# Maturing an Antibody Fv Against an Ejaculatory Bulb-Specific Protein 3-like Target

The target is ejaculatory bulb-specific protein 3-like from Apidae, the bee family; the sequence used may be one domain of it. The binder is an antibody Fv, with a heavy variable domain (VH) and a light variable domain (VL). Every structure here is a model, and every outcome is a prediction computed from such models, not a laboratory measurement.

Target sequence: MRYSCIALITLSLLAWVYGEELYSDKYDYIDADDILSNDRLREQYYKCFMDTGPCVTPDSKFMREHILEAIATKCKKCTEKQKTSLNKVADYYAANDPEKWEALIQKVVMDFKDMAGSSDA

Starting binder: VH: QVQLVQSGAEVKKPGSSVKVSCKASGYTFTSYLLHWVRQAPGQGLEWIGYIRPSDGKTEYNQNFKDKATITADESTNTAYMELSSLRSEDTAFYFCARADSYYVYWGQGTTVTVSS VL: DIQLTQSPSSLSASVGDRVTMSCKSSQSFDLFLLLRDNLAWYQQKPGKAPKLLIYWADKLESGVPSRFSGSGSGTDFTLTISSLQPEDIATYYCHQYYGRLTFGGGTKLEIK

Predicted complex (target, then binder):
Amino acid sequence: MRYSCIALITLSLLAWVYGEELYSDKYDYIDADDILSNDRLREQYYKCFMDTGPCVTPDSKFMREHILEAIATKCKKCTEKQKTSLNKVADYYAANDPEKWEALIQKVVMDFKDMAGSSDA
Amino acid sequence: QVQLVQSGAEVKKPGSSVKVSCKASGYTFTSYLLHWVRQAPGQGLEWIGYIRPSDGKTEYNQNFKDKATITADESTNTAYMELSSLRSEDTAFYFCARADSYYVYWGQGTTVTVSS
Amino acid sequence: DIQLTQSPSSLSASVGDRVTMSCKSSQSFDLFLLLRDNLAWYQQKPGKAPKLLIYWADKLESGVPSRFSGSGSGTDFTLTISSLQPEDIATYYCHQYYGRLTFGGGTKLEIK
Repeated sequence: MRYSCIALITLSLLAWVYGEELYSDKYDYIDADDILSNDRLREQYYKCFMDTGPCVTPDSKFMREHILEAIATKCKKCTEKQKTSLNKVADYYAANDPEKWEALIQKVVMDFKDMAGSSDA
Repeated sequence: QVQLVQSGAEVKKPGSSVKVSCKASGYTFTSYLLHWVRQAPGQGLEWIGYIRPSDGKTEYNQNFKDKATITADESTNTAYMELSSLRSEDTAFYFCARADSYYVYWGQGTTVTVSS
Repeated sequence: DIQLTQSPSSLSASVGDRVTMSCKSSQSFDLFLLLRDNLAWYQQKPGKAPKLLIYWADKLESGVPSRFSGSGSGTDFTLTISSLQPEDIATYYCHQYYGRLTFGGGTKLEIK
């Protein structure tokens, strides 16, 4: 009991310490600049996040699944590469397509409202 | 290597027009807005407007909407700014610019001088 | 539309002085969360294109001397030169982007 509890507690702490809270880094090899600089790819990813087209790549599907939580937590669970990539996306749209940036923000706001069941948080 | 190369200096008489070019290289021309910025002698930077080369959409500073016309040619990766009805106060240094976000790639600038 | 108000419009100081200048923005981008701020500081010398000094309000651009620093958030921002050097004679602009390129009116820095 005493040593078994210590071992179980230690394993739980190790899992907690080793980033069981961080998102997977499986797709961190992807450079957001390569997507943003390609008009067709950028538009394809945009439609994925807007729910106006499919998330055709595994990395886009992965990011779509986590984006609301990432925004809500100020990317607390993001890898450094994921933080950098989200900053690059925000910078690109703010600088070069503010209409789509505003549409993305409105979509995120609506998705949060849908999650909350219309109750104010 | 993003480069913006502008046409040479212009000397014009009042009432005429001028067209300044900005040839872009080193990036996908249609992916970024292309801006024009004015700086009169001893004065600050004054945003004139932009064009989105992919569809030709423009937006102008209110002060320039009746002065400047911005166009782009995707086939030559070149943007243009035409200034009409030139007056002496249009004498200035004119930059084209592309913004990544916070980082602005500037052309070398074009002096336009309006004098009798 | 973003409006950037810089103060003072001109400033005179001695070599070695600590210099500060202010930029106030009409708009905050806090909602975008992963960027602290989209504010940059530029240095311009006569006849030259502006040179980037500071981005994201407080990040020093590569190759810029460490005597330059930026601070502030939301709508209030400051550029500081910790020990003024003769080569720092220039006009300094704050800059924000949101489709448009917005520049402050500038702070002209002179050495006494």

Residues are numbered sequentially along each chain, not by an antibody scheme.

The site is mostly helical. One end, around L36, S37 and D39, faces the first VH loop, CDR-H1. The middle, from N87 through D91 to N96, meets both chains. Beyond it, P98, W101, E102 and I105 lie mainly under VL, with I71 and L86 nearby. The surface thus mixes greasy patches with acidic residues: D39, D91, D97, E99 and E102.

In the starting model, VH S31 hydrogen-bonds to D39, VH R52 and K57 form salt bridges with E99, and VL Y97 and Y98 cover the stretch from D91 to E102. Each round tries a substitution, or a pair, on the best design so far, and only a predicted improvement is carried forward.

## Round 1: VL Y98N

Y98 sits in CDR-L3. Its ring packs against target A94, P98 and W101, and it also packs on E102 and hydrogen-bonds to it. Y98N replaces this aromatic residue with a small polar one.

As for Y98N, the binder is predicted to end up binding much worse. N98 only grazes A94, P98 and W101, and the bond to E102 is gone. The likely reason is the loss of aromatic surface together with that polar contact. The starting design stands.

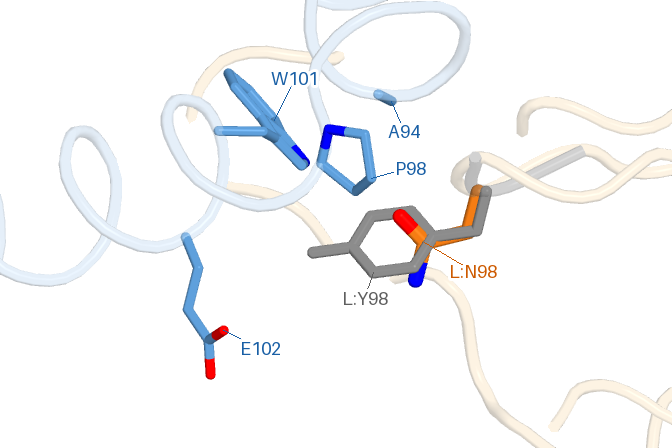
VL Y98N beside target A94, P98, W101 and E102, with the old side chain gray, the new one orange and the target's residues blue. Here and below, any dashes link polar atoms that lie close in one sampled model; the description keeps to bonds found in a majority of the models.

## Round 2: VH Y50T

Y50 belongs to CDR-H2 and makes no lasting contact with the target in the model. Y50T swaps a large aromatic side chain for a small one with a hydroxyl.

If Y50T is made, binding to the target is likely to be much poorer. The model no longer settles on a trustworthy arrangement, so there are no new contacts to interpret. Since Y50 had no steady contact to lose, the interface does not explain the result. The starting design is kept.

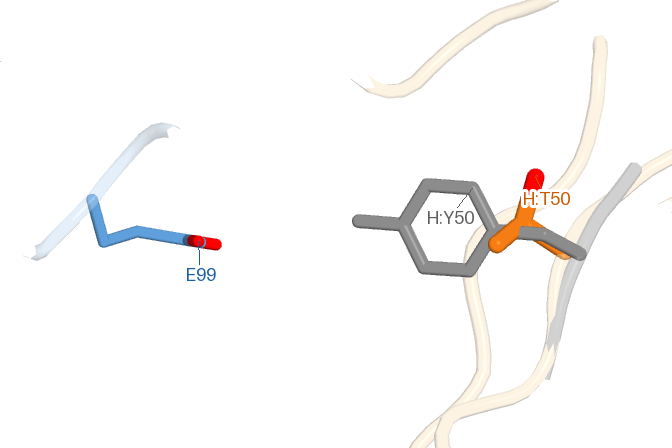
VH Y50T laid onto the earlier design's pose, near target E99.

## Round 3: VH Y32F + A99G

Both substitutions are in VH. Y32, in CDR-H1, packs on target Y92 and N96; A99, in CDR-H3, lies at the edge of N96. Y32F removes a hydroxyl, and A99G removes the side chain altogether.

Carrying Y32F + A99G, the binder is expected to attach to the target much less firmly. F32 still packs on Y92 but not on N96, and G99 has no steady contact. The whole pose shifts: VL Y97 loses its hydrogen bond to D91, and VL Y98 loses its packing on P98 and W101. The disruption may come from either change or both. Neither is carried forward.

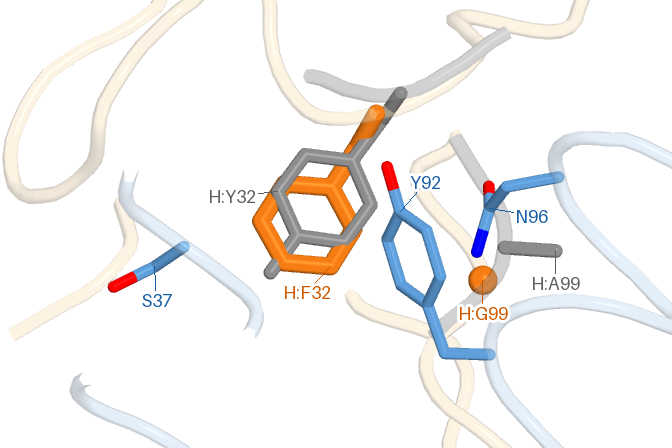
VH Y32F and A99G near target S37, Y92 and N96.

## Round 4: VH S31K + Y50H

S31, in CDR-H1, hydrogen-bonds through its side chain to D39 and to the backbone of S37, while its own backbone bonds to Y92. Y50 again has no steady contact. S31K brings in a long, positively charged side chain; Y50H brings in a smaller, more polar ring.

In this binder, S31K + Y50H is predicted to reduce binding greatly. No reliable placement emerges for either new residue. Lysine's bulk and charge may suit the S31 pocket poorly, with target R42 nearby, but the pair cannot be separated. The starting design remains in use.

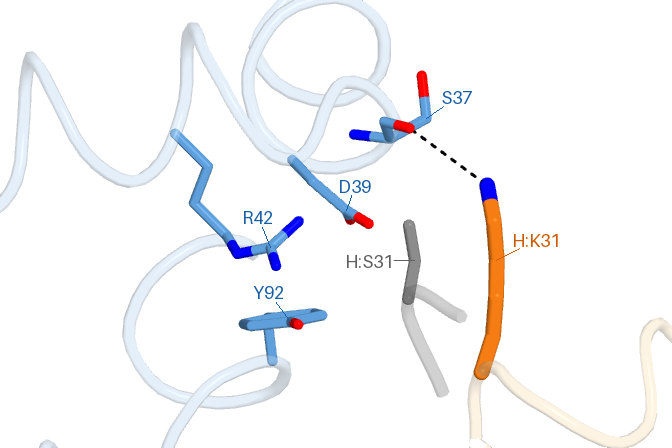
VH S31K near target S37, D39, R42 and Y92.

## Round 5: VH L33Y

L33, in CDR-H1, packs on target N96 and hydrogen-bonds to it through its backbone. L33Y puts a larger aromatic residue in its place.

The predicted effect of L33Y on binding is strongly negative. The model gives no dependable pose, so the fate of the N96 contacts cannot be read. One plausible reason is size: tyrosine is bulkier than the leucine that fits here. The starting design carries on.

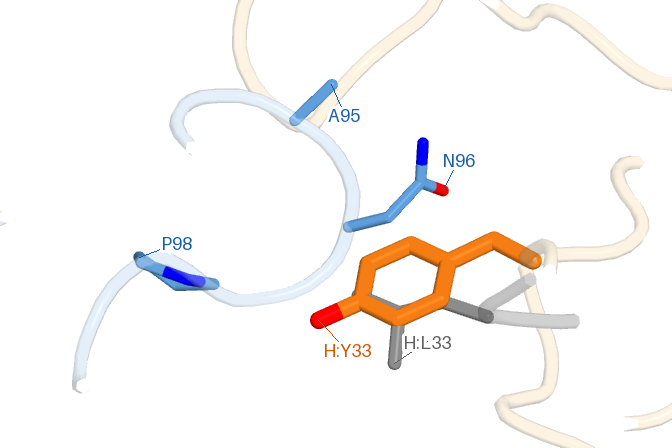
VH L33Y near target A95, N96 and P98.

## Round 6: VH S31I

This round returns to S31, whose side chain bonds to D39 and the backbone of S37. S31I trades its small hydroxyl-bearing side chain for a larger, purely greasy one.

With S31I in place, the target is predicted to be engaged worse than by the running best. I31 packs on S37 and keeps the backbone bond to Y92, and VL F32 gains packing on I71. But the side-chain bonds to S37 and D39 disappear, as does neighboring T30's bond to D39. Isoleucine cannot hydrogen-bond through its side chain, which probably costs more than the added packing returns. S31 is retained.

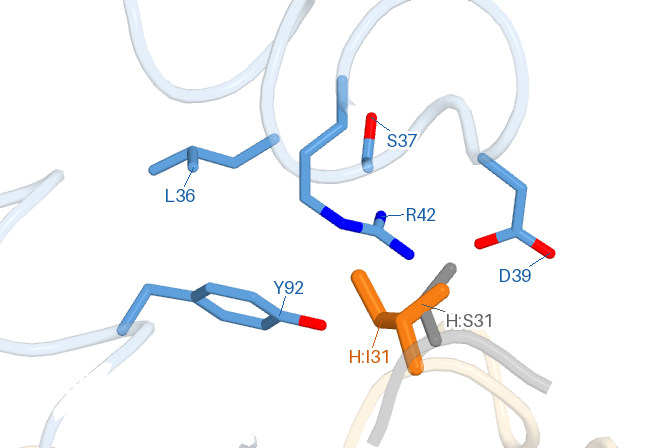
VH S31I near target L36, S37, D39, R42 and Y92.

## Round 7: VH A99V

A99 in CDR-H3 makes only marginal contact with target N96. A99V keeps the position nonpolar but enlarges the side chain.

As for A99V, the binder is predicted to end up binding better. V99 packs on A95, and its backbone hydrogen-bonds to N96. The larger side chain probably fills space that alanine leaves open. A99V becomes part of the best design so far, and later rounds build on it.

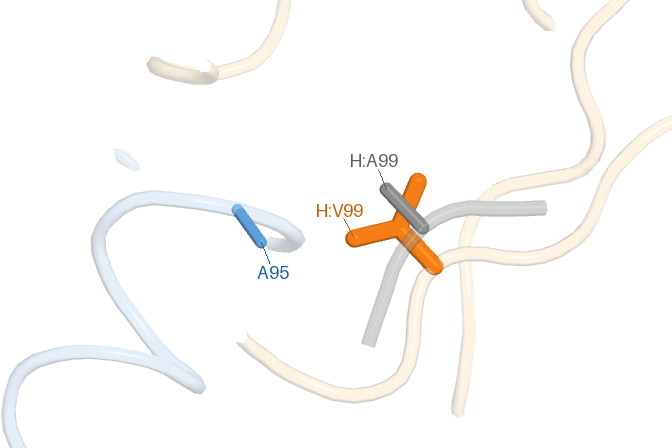
VH A99V near target A95.

## Round 8: VH S31I

The same substitution is now tried with V99 present. S31 still bonds to D39, to the backbone of S37 and, through its own backbone, to Y92.

If S31I is made, binding to the target is again likely to be poorer. I31 packs on S37 and keeps its backbone bond to Y92, but its side-chain bonds vanish. So do T28's bond to the backbone of S37 and T30's bond to D39. As before, a greasy side chain probably cannot replace the lost polar contacts. The design with V99 stands.

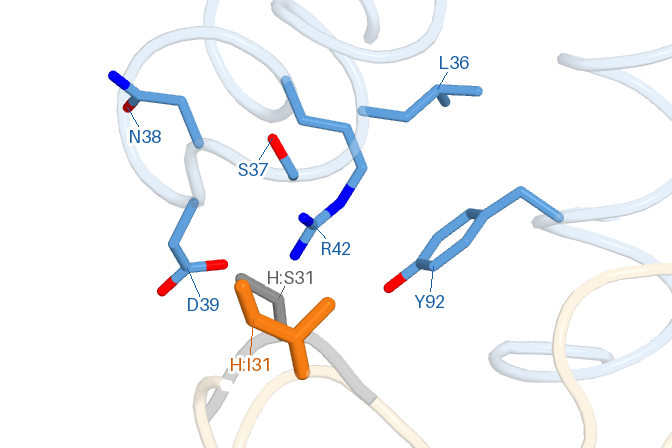
VH S31I, in the design carrying V99, near target L36, S37, N38, D39, R42 and Y92.

## Round 9: VL Y98W

Y98 packs on target A94, P98, W101 and E102, and hydrogen-bonds to E102. Y98W stays aromatic but is larger and lacks tyrosine's hydroxyl.

Carrying Y98W, the binder is expected to attach to the target much less firmly. W98 packs only on W101, and the bond to E102 is lost. In CDR-L2, W56 also loses its contacts with N87 and D91. Aromatic character alone seems insufficient; the extra bulk and the missing hydroxyl are likely contributors. Y98 stays.

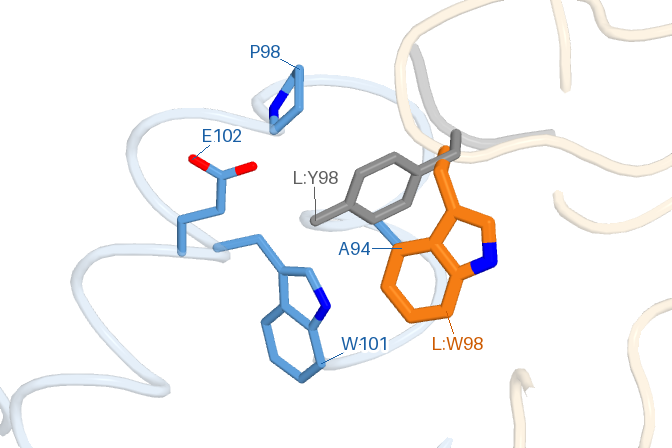
VL Y98W near target A94, P98, W101 and E102.

## Round 10: VH Y102D

Y102 in CDR-H3 lies at the fringe of target D91. Y102D replaces a neutral aromatic ring with a short, negatively charged side chain.

In this binder, Y102D is predicted to reduce binding. D102 has no steady contact. V99 loses its backbone bond to N96, and VL W56 and Y97 lose packing on D91, although Y97 gains some on A94. Placing a negative charge near the acidic D91 is a likely source of repulsion. Y102 is kept.

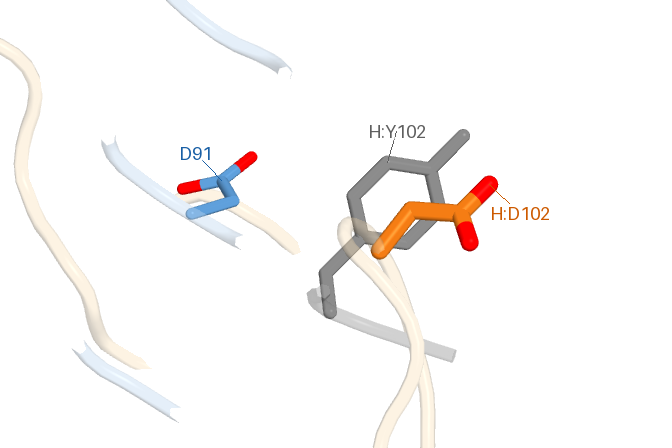
VH Y102D near target D91.

## Round 11: VL F32Y + G99P

F32 in CDR-L1 packs on target I71 and W101. G99 in CDR-L3 shares a backbone-to-backbone hydrogen bond with A94. F32Y adds a hydroxyl to the ring, and G99P puts a rigid residue where a flexible one was.

The predicted effect of F32Y + G99P on binding is strongly negative. Y32 moves to A90 and A94, while P99 only skims A94 and P98 without the backbone bond. VH S31 loses its bond to S37, and VL W56 and Y98 each lose a packing contact. Proline's rigidity may contribute, but the two changes were not tested apart. Neither is adopted.

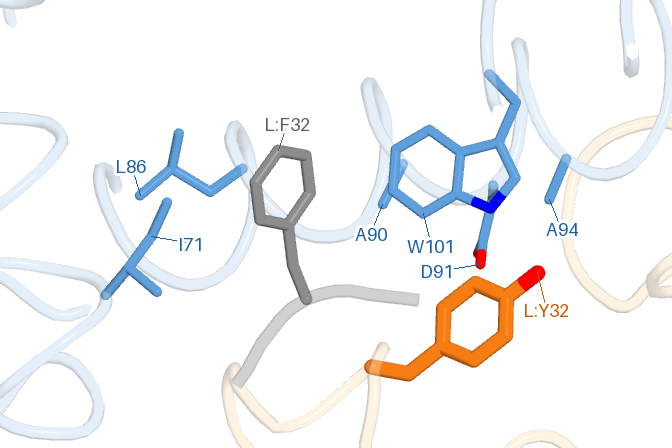
VL F32Y near target I71, L86, A90, D91, A94 and W101.

## Round 12: VH S31R

S31 still holds D39 and the backbone of S37 with its small side chain. S31R offers a long, positively charged one instead.

With S31R in place, the target is predicted to be engaged much worse than by the running best. R31 does form a salt bridge with D39, packs on S37 and bonds to its backbone. Yet it also brings its charge close to R42, and the bonds from T28 and T30 are lost, along with W56's packing on D91. Repulsion from R42 and sheer size probably outweigh the new salt bridge. S31 remains.

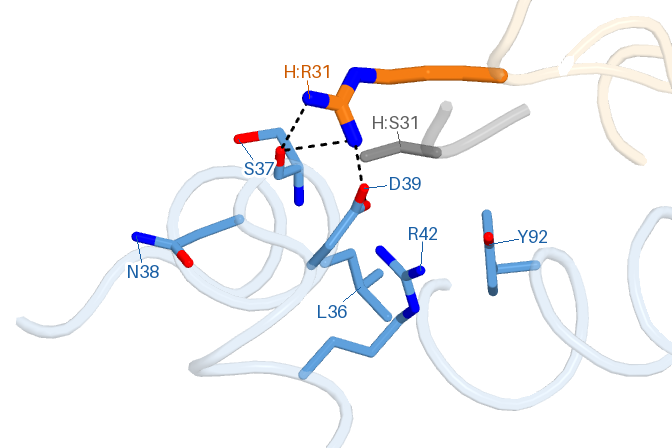
VH S31R near target L36, S37, N38, D39, R42 and Y92.

## Round 13: VH Y32N

Y32 packs on target Y92 and N96. Y32N exchanges its ring for a small polar side chain.

As for Y32N, the binder is predicted to end up binding about as well as before. N32 keeps its packing on N96 but loses Y92, and S31 loses its side-chain bonds to S37 and D39. In exchange, VL L34 packs on K74 and VL L35 on A90 and W101. These gains may offset the losses. With no predicted improvement, Y32 is retained.

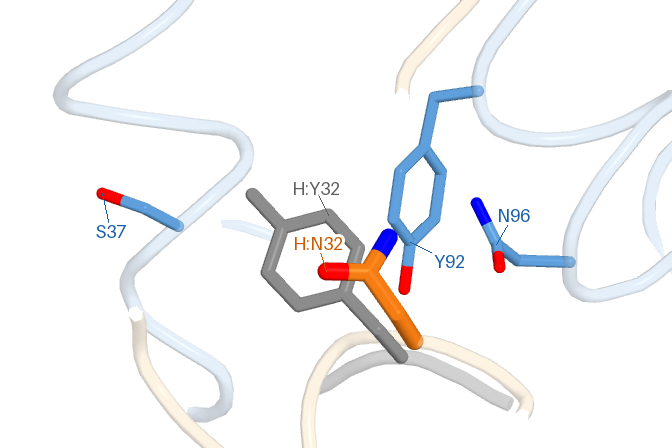
VH Y32N near target S37, Y92 and N96.

## Round 14: VL Y97W + Y98I

Both residues are in CDR-L3. Y97 packs on target D91 and A95 and hydrogen-bonds to D91; Y98 covers A94, P98, W101 and E102, with a bond to E102. Y97W enlarges the ring and drops the hydroxyl, while Y98I removes the ring.

If Y97W + Y98I is made, binding to the target is likely to be poorer. W97 keeps its packing but not the bond to D91, and I98 merely brushes A94. Losing two polar contacts and one aromatic surface is a reasonable explanation, though the shares are unknown. Both tyrosines stay.

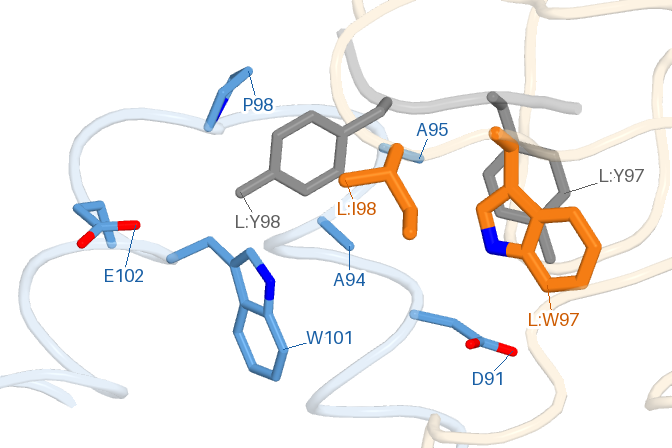
VL Y97W and Y98I near target D91, A94, A95, P98, W101 and E102.

## Round 15: VH Y32S + VL L31V

VH Y32 packs on target Y92 and N96, and VL L31, in CDR-L1, packs on W101. Both substitutions shorten the side chain: Y32S to a small polar one, L31V to a smaller greasy one.

Carrying Y32S + L31V, the binder is expected to attach to the target less firmly. S32 only grazes N96, and V31 only touches the edge of I105. VH S31 loses its side-chain bonds to S37 and D39, and V99 its backbone bond to N96; VL Y97 gains packing on A94. Lost contact surface is the likely cause, with no way to divide it between the chains. Neither change is taken up.

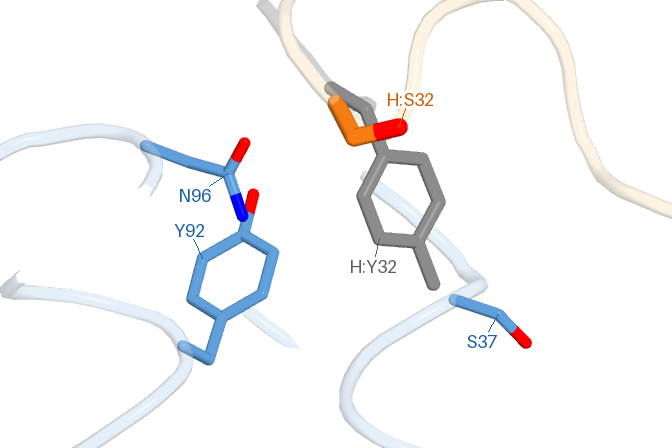
VH Y32S near target S37, Y92 and N96.

## Round 16: VH S31T

S31 bonds to D39 and the backbone of S37, and its own backbone bonds to Y92. S31T keeps the hydroxyl and adds one methyl group.

In this binder, S31T is predicted to boost binding. T31 keeps the bond to D39 and the backbone bond to Y92, and now packs on S37 and Y92. The side-chain bonds from T31 and T28 to the backbone of S37 are lost, while VL L35 gains packing on A90. Threonine probably succeeds by adding greasy contact without giving up its polar group. S31T joins A99V in the best design so far.

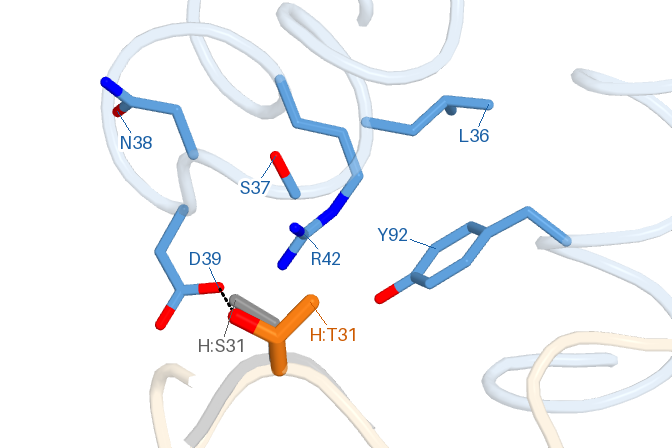
VH S31T near target L36, S37, N38, D39, R42 and Y92.

## Round 17: VH V99Q + VL R36H

VH V99 packs on target A95 and bonds through its backbone to N96. VL R36, in CDR-L1, only skirts N87. V99Q introduces a longer polar side chain; R36H replaces a long charged one with a compact ring.

The predicted effect of V99Q + R36H on binding is positive. Q99 reproduces V99's listed contacts, while H36 packs on N87 and hydrogen-bonds to N87 and D91. The new contacts therefore appear at H36, which may explain the gain, but the pair was not split. Both are carried forward.

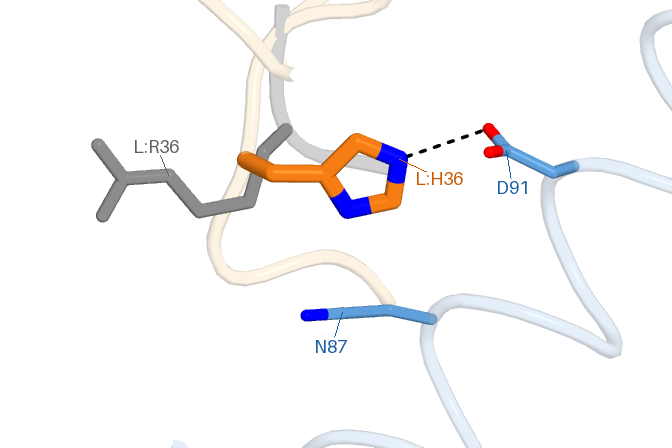
VL R36H near target N87 and D91.

## The final design

The overall best design is the one from this last round. It differs from the start by S31T and A99Q in VH and R36H in VL, and is predicted to bind much better than the starting design.

Final binder: VH: QVQLVQSGAEVKKPGSSVKVSCKASGYTFTTYLLHWVRQAPGQGLEWIGYIRPSDGKTEYNQNFKDKATITADESTNTAYMELSSLRSEDTAFYFCARQDSYYVYWGQGTTVTVSS VL: DIQLTQSPSSLSASVGDRVTMSCKSSQSFDLFLLLHDNLAWYQQKPGKAPKLLIYWADKLESGVPSRFSGSGSGTDFTLTISSLQPEDIATYYCHQYYGRLTFGGGTKLEIK

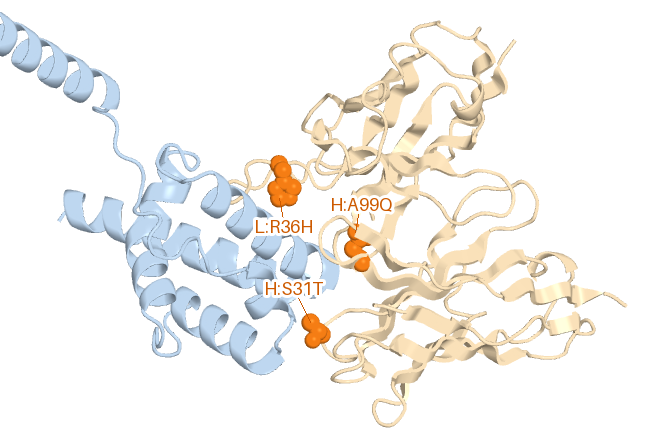
The whole final complex, with the target pale blue, the binder pale orange and the side chains that differ from the start as orange spheres.

## What this target wants from a binder

The predictions favor a small side chain with a hydroxyl at VH 31, facing D39, S37 and Y92. Threonine does best, serine is adequate, and isoleucine and arginine do worse; lysine also fails, though only alongside another change. A salt bridge to D39 is not enough when it brings positive charge near R42.

At VH 99, a side chain that reaches A95 is favored over alanine. Valine helps alone; glutamine keeps the same contacts, but its own contribution is unproven. VH 33 favors leucine over tyrosine. VH 32 tolerates asparagine, so its ring is not strictly required, while the losses with phenylalanine and serine came in pairs. VH Y50 is best left alone on present evidence, though its contacts do not say why.

On the light chain, Y98 carries much of the interface. It appears to need both an aromatic ring for A94, P98 and W101 and a polar group for E102: asparagine and tryptophan each fall well short. Y97, F32, L31 and G99 make useful contacts, but their replacements were tested only in pairs. Histidine at VL 36 is promising for N87 and D91, with the same caution.

Near D91, the predictions favor neutral or hydrogen-bonding side chains and disfavor added negative charge, as at VH 102. Overall, they reward modest changes that add contact while preserving the polar bonds already in place.